# Fitting a minibinder to a Flavobacterium glyoxalase

A tryptophan sits on a helix at one side of this site, which stretches across hydrophobic side chains to the edge of a beta strand. The target is a glyoxalase from Flavobacterium, possibly a single domain of it, and the binder has 83 residues. Every structure and binding effect described here comes from computation, not experiment.

Target sequence: MAFNIPNNKLDEAIQWCKNKVDLISIEDQNFIANFENWNANASYFYDNNGNLLEFIARHDLDNSQMAAFSSKSILNISEIGIVNENPLELGKQLAAKHGLEFFSKNTNSEIFAAIGDDEGLLIMVKPNRNWYPTQTPSESNKTEIRIENNGNQIELKF

Starting binder: RKDRIRLELKTDDPDGLNPEYEFVDDDDDDDDDDRYLRFRVSGKSEERRQQYFKYMLKLFGDDDVDVEVEEEDDTIYVRFYLN

Predicted complex (target, then binder):
């Protein structure tokens, strides 16, 4: 699961995190992952229940803030991960049933697909693939997701 | 009005910790926006629920964040006011 933060605050969020959570290193002492095609960068950590969490700064959102980073800077849920044997087929079913769209900035594949936009994404991955940037394999959990899209509420169960 | 995706996560695993997250913009008034994270955790032992709640306080409970807590049986209900 990822949270959106202000597009100018990733460096501050990392410093804020260092006394609160254990940041996941991408490379020696580098905590920043870059997603060039998404025009975004992010940092990762675990909660105390083994869940992978993320702060993501999306530079196509107009959400910069002047205030120093704090808990109040955490904006909304940005991404929820869904494990499925066929990410592309799941994405097509969501599009057909609910009018959701594939994420225009993502190259979808048999192992990885994304539905939504910069405000909120469903990230669908094939089972037993490691979650980037970790060596932690993806596993299926029972998950309910509520989406507000164009004034409509959509409830998904996985 | 935002014609955007807003995500709400709920897990329903009775054998695990079942955290639920909802970011809420409560703008019933003209220009006052109570923005809060509604969090709840259920399942497993009380000790593990309390440990998860303390983790959530570490992440969302900075000094000037108002926190409302209710505990009922096997569930902790929390609001973090992120205004």
């Amino acid at each position: 699961m990822a949270f959106n933060i202000p597009n100018n605050k990733l460096d501050e969020a990392i410093q804020w995190c260092k006394n609160k959570v254990d940041l996941i290193s991408i490379e020696d002492q580098n905590f920043i992952a870059n997603f060039e095609n998404w025009n975004a960068n992010a940092s990762y950590f675990y909660d105390n229940n083994g869940n992978l969490l993320e702060f993501i700064a999306r530079h196509d959102l107009d959400n910069s803030q002047m205030a120093a980073f704090s808990s109040k800077s955490i904006l909304n849920i940005s991404e929820i991960g869904i494990v499925n044997e066929n990410p592309l087929e799941l994405g097509k079913q969501l599009a057909a049933k609910h009018g959701l769209e594939f994420f225009s900035k993502n190259t979808n594949s048999e192992i990885f697909a994304a539905i939504g936009d910069d405000e909120g994404l469903l990230i669908m991955v094939k089972p037993n693939r490691n979650w980037y940037p970790t060596q932690t394999p993806s596993e299926s959990n029972k998950t309910e997701i509520r989406i507000e899209n164009n004034g409509n509420q959509i409830e998904l169960k996985f | 009005r935002k014609d955007r995706i807003r995500l709400e996560l709920k897990t329903d695993d009775p054998d695990g910790l079942n955290p639920e997250y909802e970011f809420v913009d409560d703008d019933d008034d003209d220009d006052d926006d109570d923005r809060y994270l509604r969090f709840r955790v259920s399942g497993k032992s009380e000790e593990r629920r309390q440990q998860y709640f303390k983790y959530m306080l570490k992440l969302f409970g900075d000094d000037d964040v108002d926190v409302e807590v209710e505990e009922e049986d096997d569930t902790i209900y929390v609001r973090f006011y992120l205004n």

Each step changes the binder and is compared with the incumbent, the best design so far.

## Step 1: isoleucine 5 to phenylalanine, leucine 9 to isoleucine, tyrosine 52 to phenylalanine

The binder's Ile5 rests on target Gly116, Gly120 and Asn149, Leu9 on Met1 and Ile80, and Tyr52 on Asn49 and Asp47, hydrogen-bonding to the latter. What do these changes do to affinity?

They sharply reduce it in the prediction. Phe5 adds target Ile147 and Ile9 adds Ile77, but Phe52, lacking a hydroxyl, loses Asp47. No change can be blamed individually.

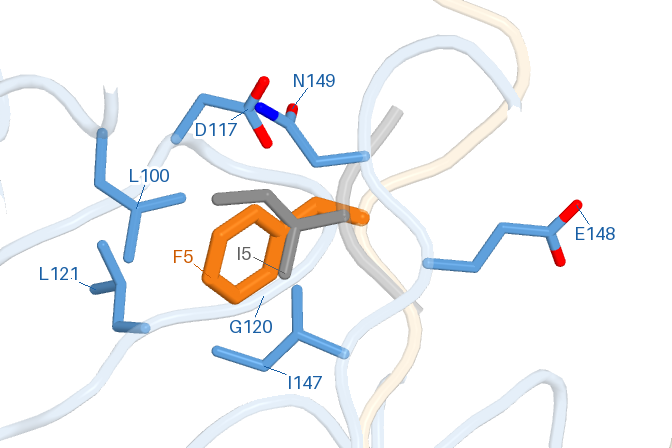
Isoleucine 5 to phenylalanine near target Gly120, Ile147 and Asn149, with the old side chain gray, the new orange and the target blue. Only one of the repeated predictions is pictured each time, with dashes for its possible hydrogen bonds; the description keeps to bonds found in a majority of the models.

## Step 2: phenylalanine 23 to leucine

On the binder's second strand, Phe23 lies against target Phe3 and Ile74 through Ile77. Is the leucine variant a stronger binder than the incumbent?

No, it is predicted to be far weaker. Leucine keeps only target Leu75 and Asn76, probably because it cannot span this largely hydrophobic patch.

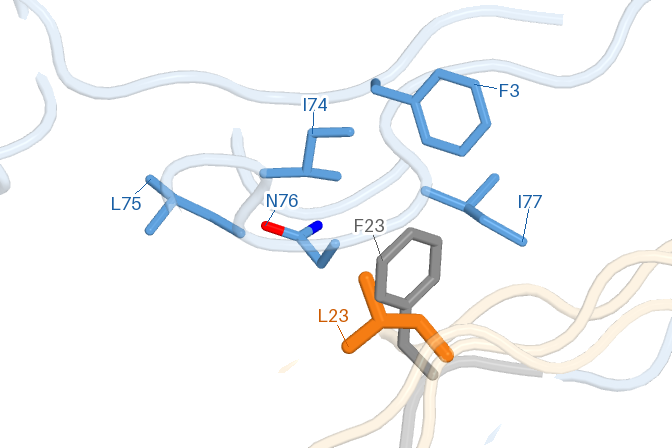
Phenylalanine 23 to leucine, with target Phe3 and Ile74 through Ile77.

## Step 3: arginine 6 to glutamate

Arg6, on the binder's first strand, pairs its backbone with target Glu148. Is reversing its charge a gain, a loss or a wash?

A large predicted loss. Glu6 pairs with target Arg146 and forms a salt bridge, but the strand slips by two residues. The slip likely costs more than the bridge earns, as binder Leu7 leaves target Ile77 and Glu79.

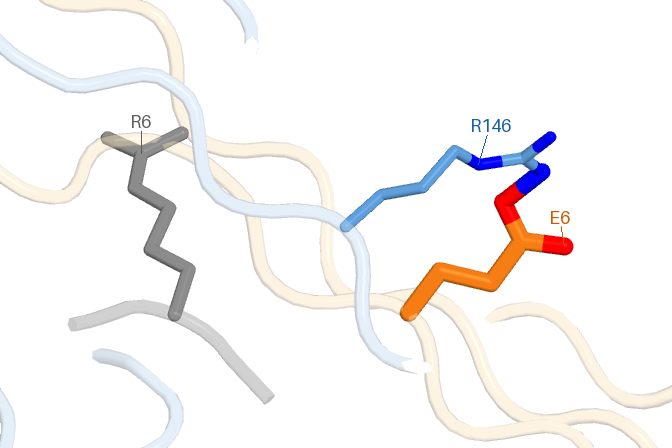
Arginine 6 to glutamate beside target Arg146, with the old binder overlaid on the new pose.

## Step 4: leucine 7 to phenylalanine, arginine 35 to glutamate, phenylalanine 60 to methionine

Binder Leu7 nestles among target residues including Ile77, Ile80 and Ile147. Arg35 hydrogen-bonds to the target backbone at Lys72, Ile74 and Leu75, while Phe60 touches Phe3 and Ile74. How does affinity respond?

Predicted affinity plunges, and no reliable pose emerges. Glutamate cannot donate arginine's hydrogen bonds, but any of the changes could be responsible.

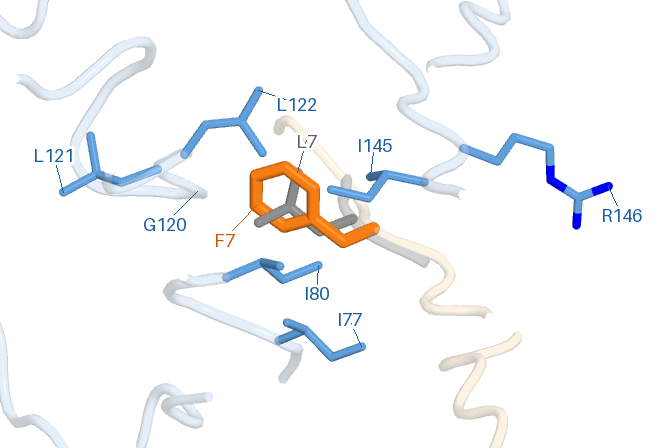
Leucine 7 to phenylalanine, with target Ile77, Ile80 and Leu121.

## Step 5: arginine 4 to tyrosine

The binder's loop residue Arg4 forms a salt bridge with target Glu119. Does tyrosine make a stronger binder?

No, a much weaker one in the model. Tyr4 touches Glu119 without the bridge, and binder Phe23 loses target Phe3. The contacts leave the main cause unclear.

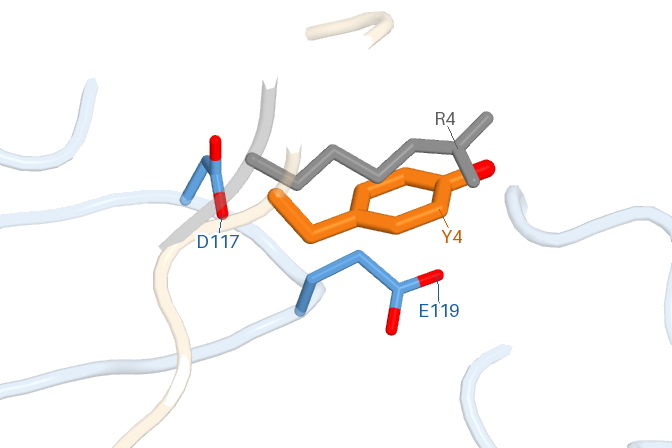
Arginine 4 to tyrosine, with target Asp117 and Glu119.

## Step 6: aspartate 3 to glycine

In the same binder loop, Asp3 only grazes target Asn150. Is glycine a gain, a loss or a wash?

The prediction is about a wash, so the incumbent stays. Gly3 makes a backbone hydrogen bond to Asn150, and the aspartate side chain seems to contribute little.

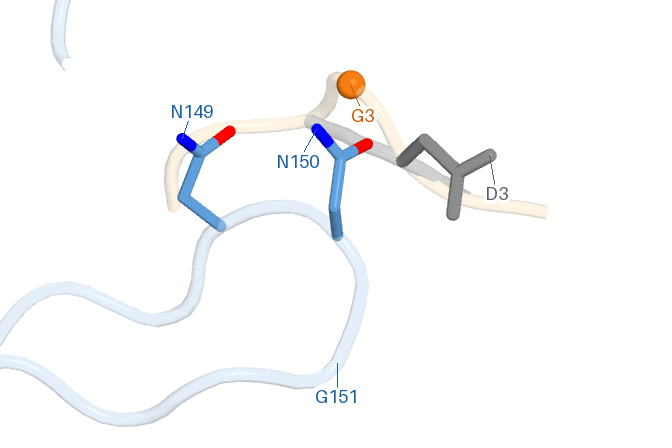
Aspartate 3 to glycine, with target Asn149 and Asn150.

## Step 7: leucine 17 to glutamine

Leu17, on the binder's second strand, just brushes target Asn49. What does glutamine do to affinity?

It greatly lowers predicted affinity. Gln17 finds no steady partner, and binder Phe60 loses target Phe3. Direct contacts hardly explain this; perhaps leucine supports the binder's own fold.

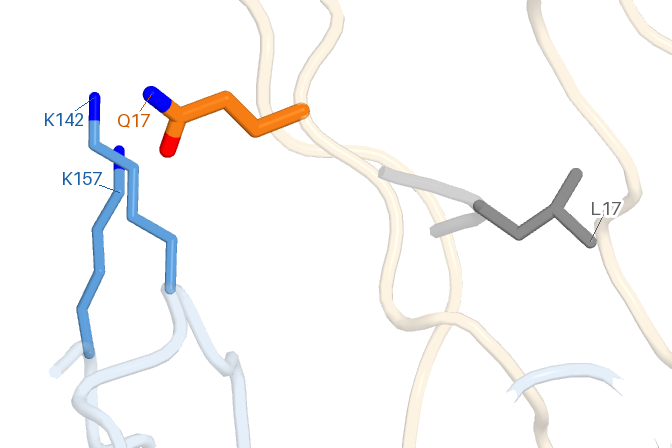
Leucine 17 to glutamine, with target Lys142 and Lys157 and the old binder overlaid on the new pose.

## Step 8: leucine 82 to valine

Near the binder's end, Leu82 leans on target Ser71 and Lys72. Does the valine variant bind more tightly?

No, computed binding is far weaker. Val82 reaches only Lys72, and binder Leu59 and Asp62 lose backbone hydrogen bonds to Ser71. The shorter side chain may brace this corner less well.

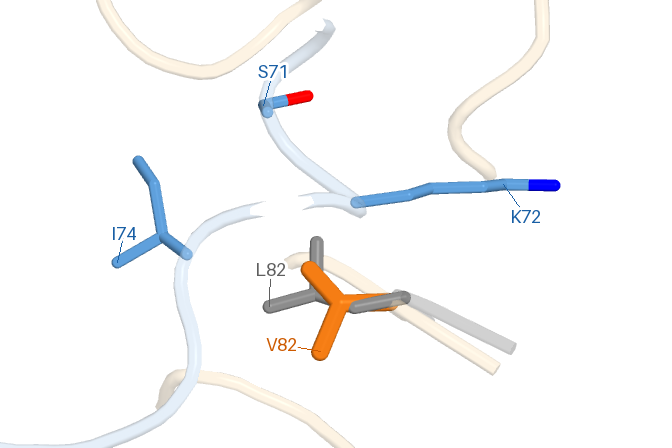
Leucine 82 to valine, with target Ser71, Lys72 and Ile74.

## Step 9: isoleucine 5 to leucine, lysine 10 to alanine, leucine 59 to arginine

Binder Ile5 sits against target Gly116 and Gly120, Lys10 pairs with Glu144, and the helical Leu59 touches Trp16 and Phe45. Gain, loss or wash?

A heavy predicted loss, with no dependable pose. Placing arginine's charge against aromatic side chains is a plausible but untested cause.

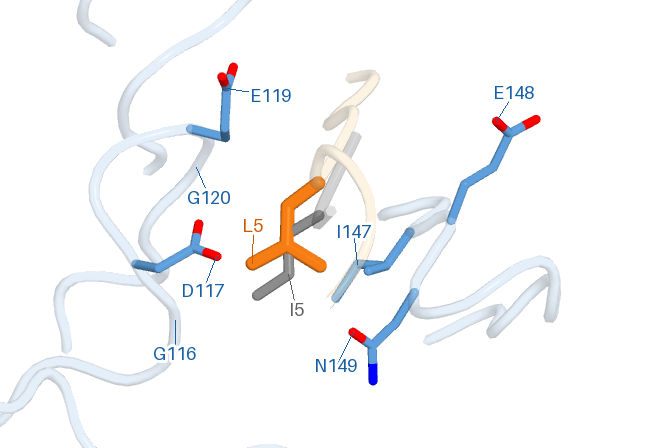
Isoleucine 5 to leucine, with target Gly116, Gly120 and Asn149.

## Step 10: aspartate 12 to phenylalanine

Late in the binder's first strand, Asp12 scarcely meets target Lys142. What does phenylalanine do to affinity?

It raises predicted affinity, and this design becomes the incumbent. Phe12 pairs its backbone with Lys142 and lies against that residue, Thr143 and Glu144. Phenylalanine favors strands more than aspartate does, which probably helps extend the shared sheet.

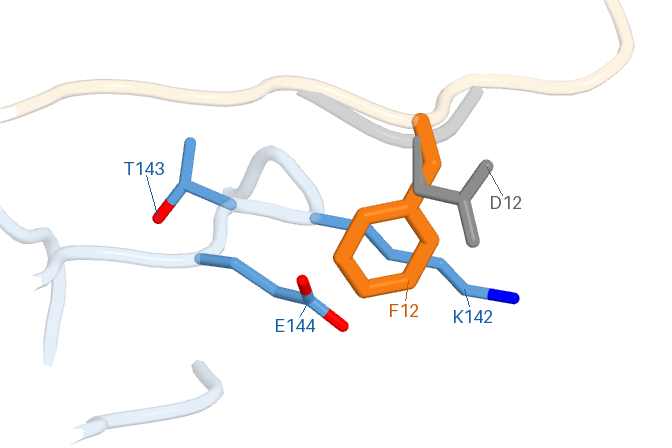
Aspartate 12 to phenylalanine, with target Lys142, Thr143 and Glu144.

## Step 11: phenylalanine 60 to leucine

From the binder's helix, Phe60 contacts target Phe3 and Ile74. Is the leucine variant stronger than the new incumbent?

No, it is predicted to be weaker. Leu60 trades both partners for target Ser71, suggesting that the ring's reach matters.

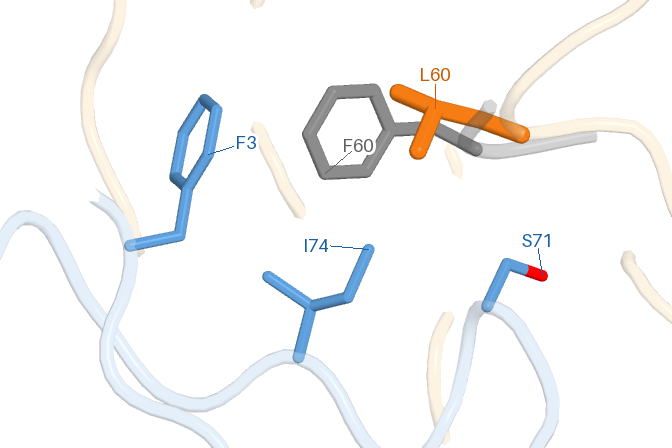
Phenylalanine 60 to leucine, with target Phe3, Ser71 and Ile74.

## Step 12: lysine 10 to valine

Binder Lys10 pairs its backbone with target Glu144. Is valine a gain, a loss or a wash?

A modelled loss. Val10 keeps the pairing and adds side-chain contact with target Glu144 and Arg146, but binder Phe12 loses its backbone bond to Lys142. The extended sheet may be fraying.

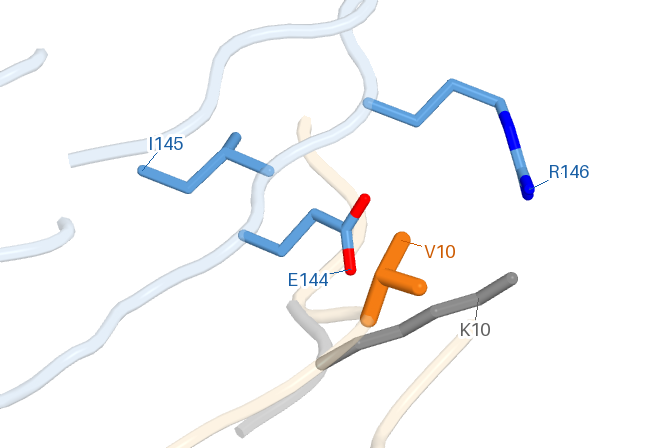
Lysine 10 to valine, with target Glu144, Ile145 and Arg146.

## Step 13: arginine 4 to aspartate, aspartate 13 to glutamate, tyrosine 55 to methionine

Binder Arg4 bridges to target Glu119, and Asp13 has no steady partner. The helical Tyr55 touches target Val21, Asp47 and Asn48 and hydrogen-bonds to the Tyr46 backbone. What happens to affinity?

Predicted affinity rises, and the new incumbent carries all these changes alongside Phe12. Asp4 puts a like charge beside target Glu119, Glu13 skims Asn51 and Asn141, and Met55 keeps Asp47 and Asn48. Binder Thr11 and Gln51 gain contacts with target Thr143 and Asn48, respectively. Credit cannot be divided, but the Arg4 salt bridge appears dispensable here.

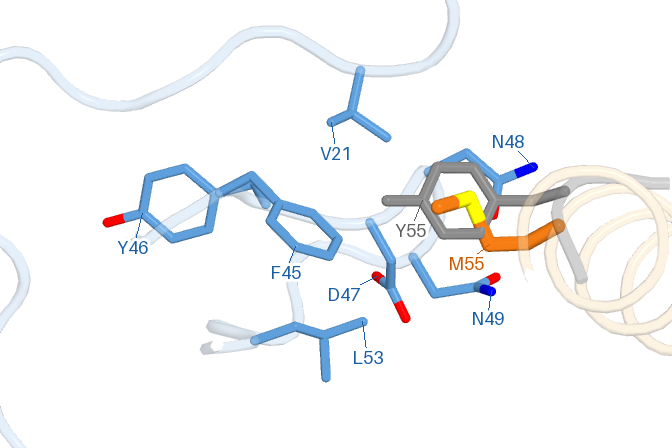
Tyrosine 55 to methionine, with target Val21, Tyr46, Asp47 and Asn48.

## Step 14: isoleucine 5 to arginine, glutamate 8 to aspartate, aspartate 62 to glutamate

Binder Ile5 touches target Gly116, Asp117, Gly120 and Asn149, and Glu8 bridges to Arg146. Asp62 hydrogen-bonds to target Trp16 and Ser71 and bridges to Lys20. Is this variant a stronger binder?

No, the model makes it weaker. Arg5 gains a salt bridge to target Asp117 but leaves the glycines, Asp8 holds Arg146, and Glu62 loses Lys20. Either loss could matter.

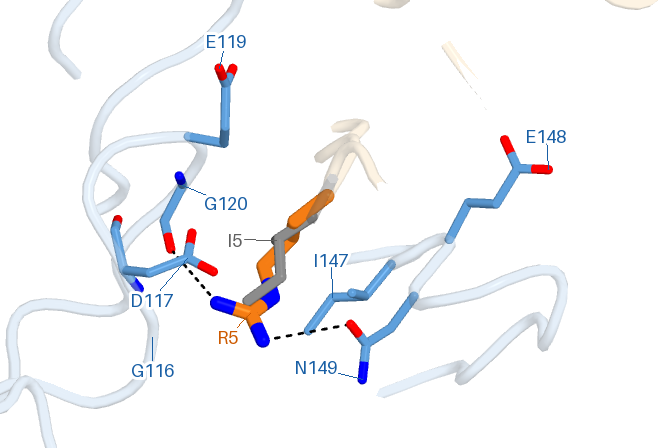
Isoleucine 5 to arginine, with target Gly116, Asp117, Gly120 and Asn149.

## Step 15: phenylalanine 23 to tyrosine

Binder Phe23 still covers target Phe3 and Ile74 through Ile77. Is an added hydroxyl a gain, a loss or a wash?

A large computed loss. Tyr23 keeps only faint contact with target Leu75. Given leucine's result, the patch seems to need both a ring's size and a nonpolar tip.

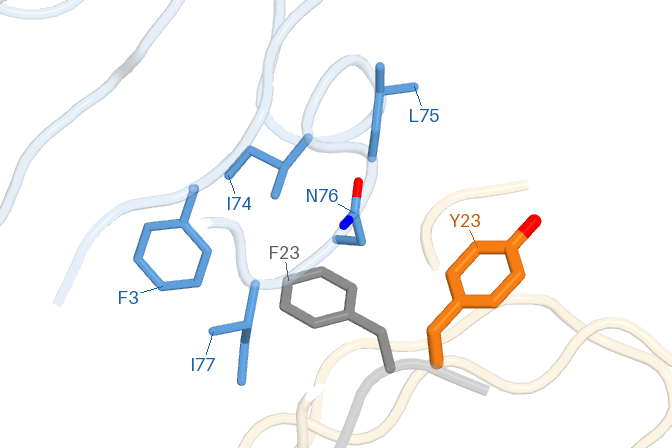
Phenylalanine 23 to tyrosine, with target Phe3 and Ile74 through Ile77.

## Step 16: glutamate 8 to leucine, phenylalanine 23 to glutamine, aspartate 64 to threonine

Binder Glu8 and Asp64 form salt bridges with target Arg146 and Lys72, respectively, while Phe23 fills the hydrophobic patch. What do these changes do to affinity?

Predicted affinity collapses, and the pose is uncertain. Both charges and the ring go together, so their costs cannot be separated.

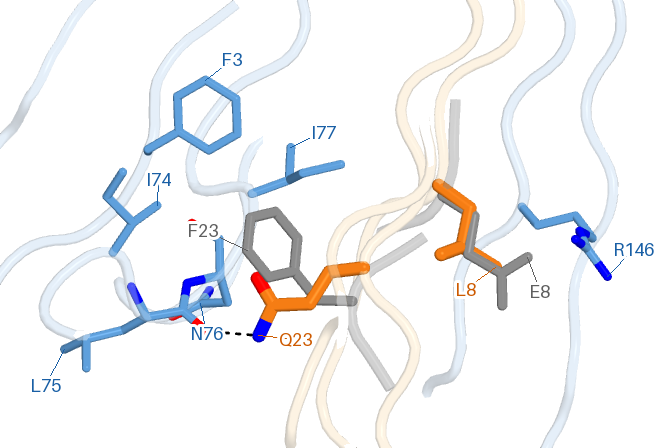
Glutamate 8 to leucine and phenylalanine 23 to glutamine, with target Arg146, Phe3 and Ile74 through Ile77.

## What the target wants

The best design comes from step 13 and carries Asp4, Phe12, Glu13 and Met55. It is predicted to bind far better than the start, with a confidently modelled interface.

Final binder: RKDDIRLELKTFEPDGLNPEYEFVDDDDDDDDDDRYLRFRVSGKSEERRQQYFKMMLKLFGDDDVDVEVEEEDDTIYVRFYLN

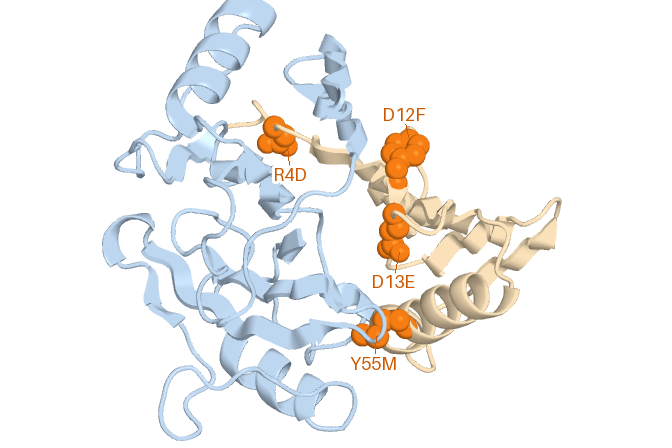
The final complex, with the target pale blue, the binder pale orange and changed side chains as orange spheres.

The predictions favor a binder strand paired in register with target Lys142 through Glu148, with phenylalanine at binder position 12 and lysine rather than valine at 10. They favor phenylalanine at binder positions 23 and 60, against target Phe3 and Ile74, and leucine at 17 and 82.

Other binder positions appear to carry the interface but are tested only in combination: aliphatic Ile5, Leu7, Leu9 and Leu59, the hydrogen-bond donor Arg35, and acidic Glu8, Asp62 and Asp64 facing target Arg146, Lys20 and Lys72.

The predictions argue against shrinking the hydrophobic anchors, adding polarity at binder position 23, placing tyrosine at 4, or gaining a salt bridge at the cost of strand register.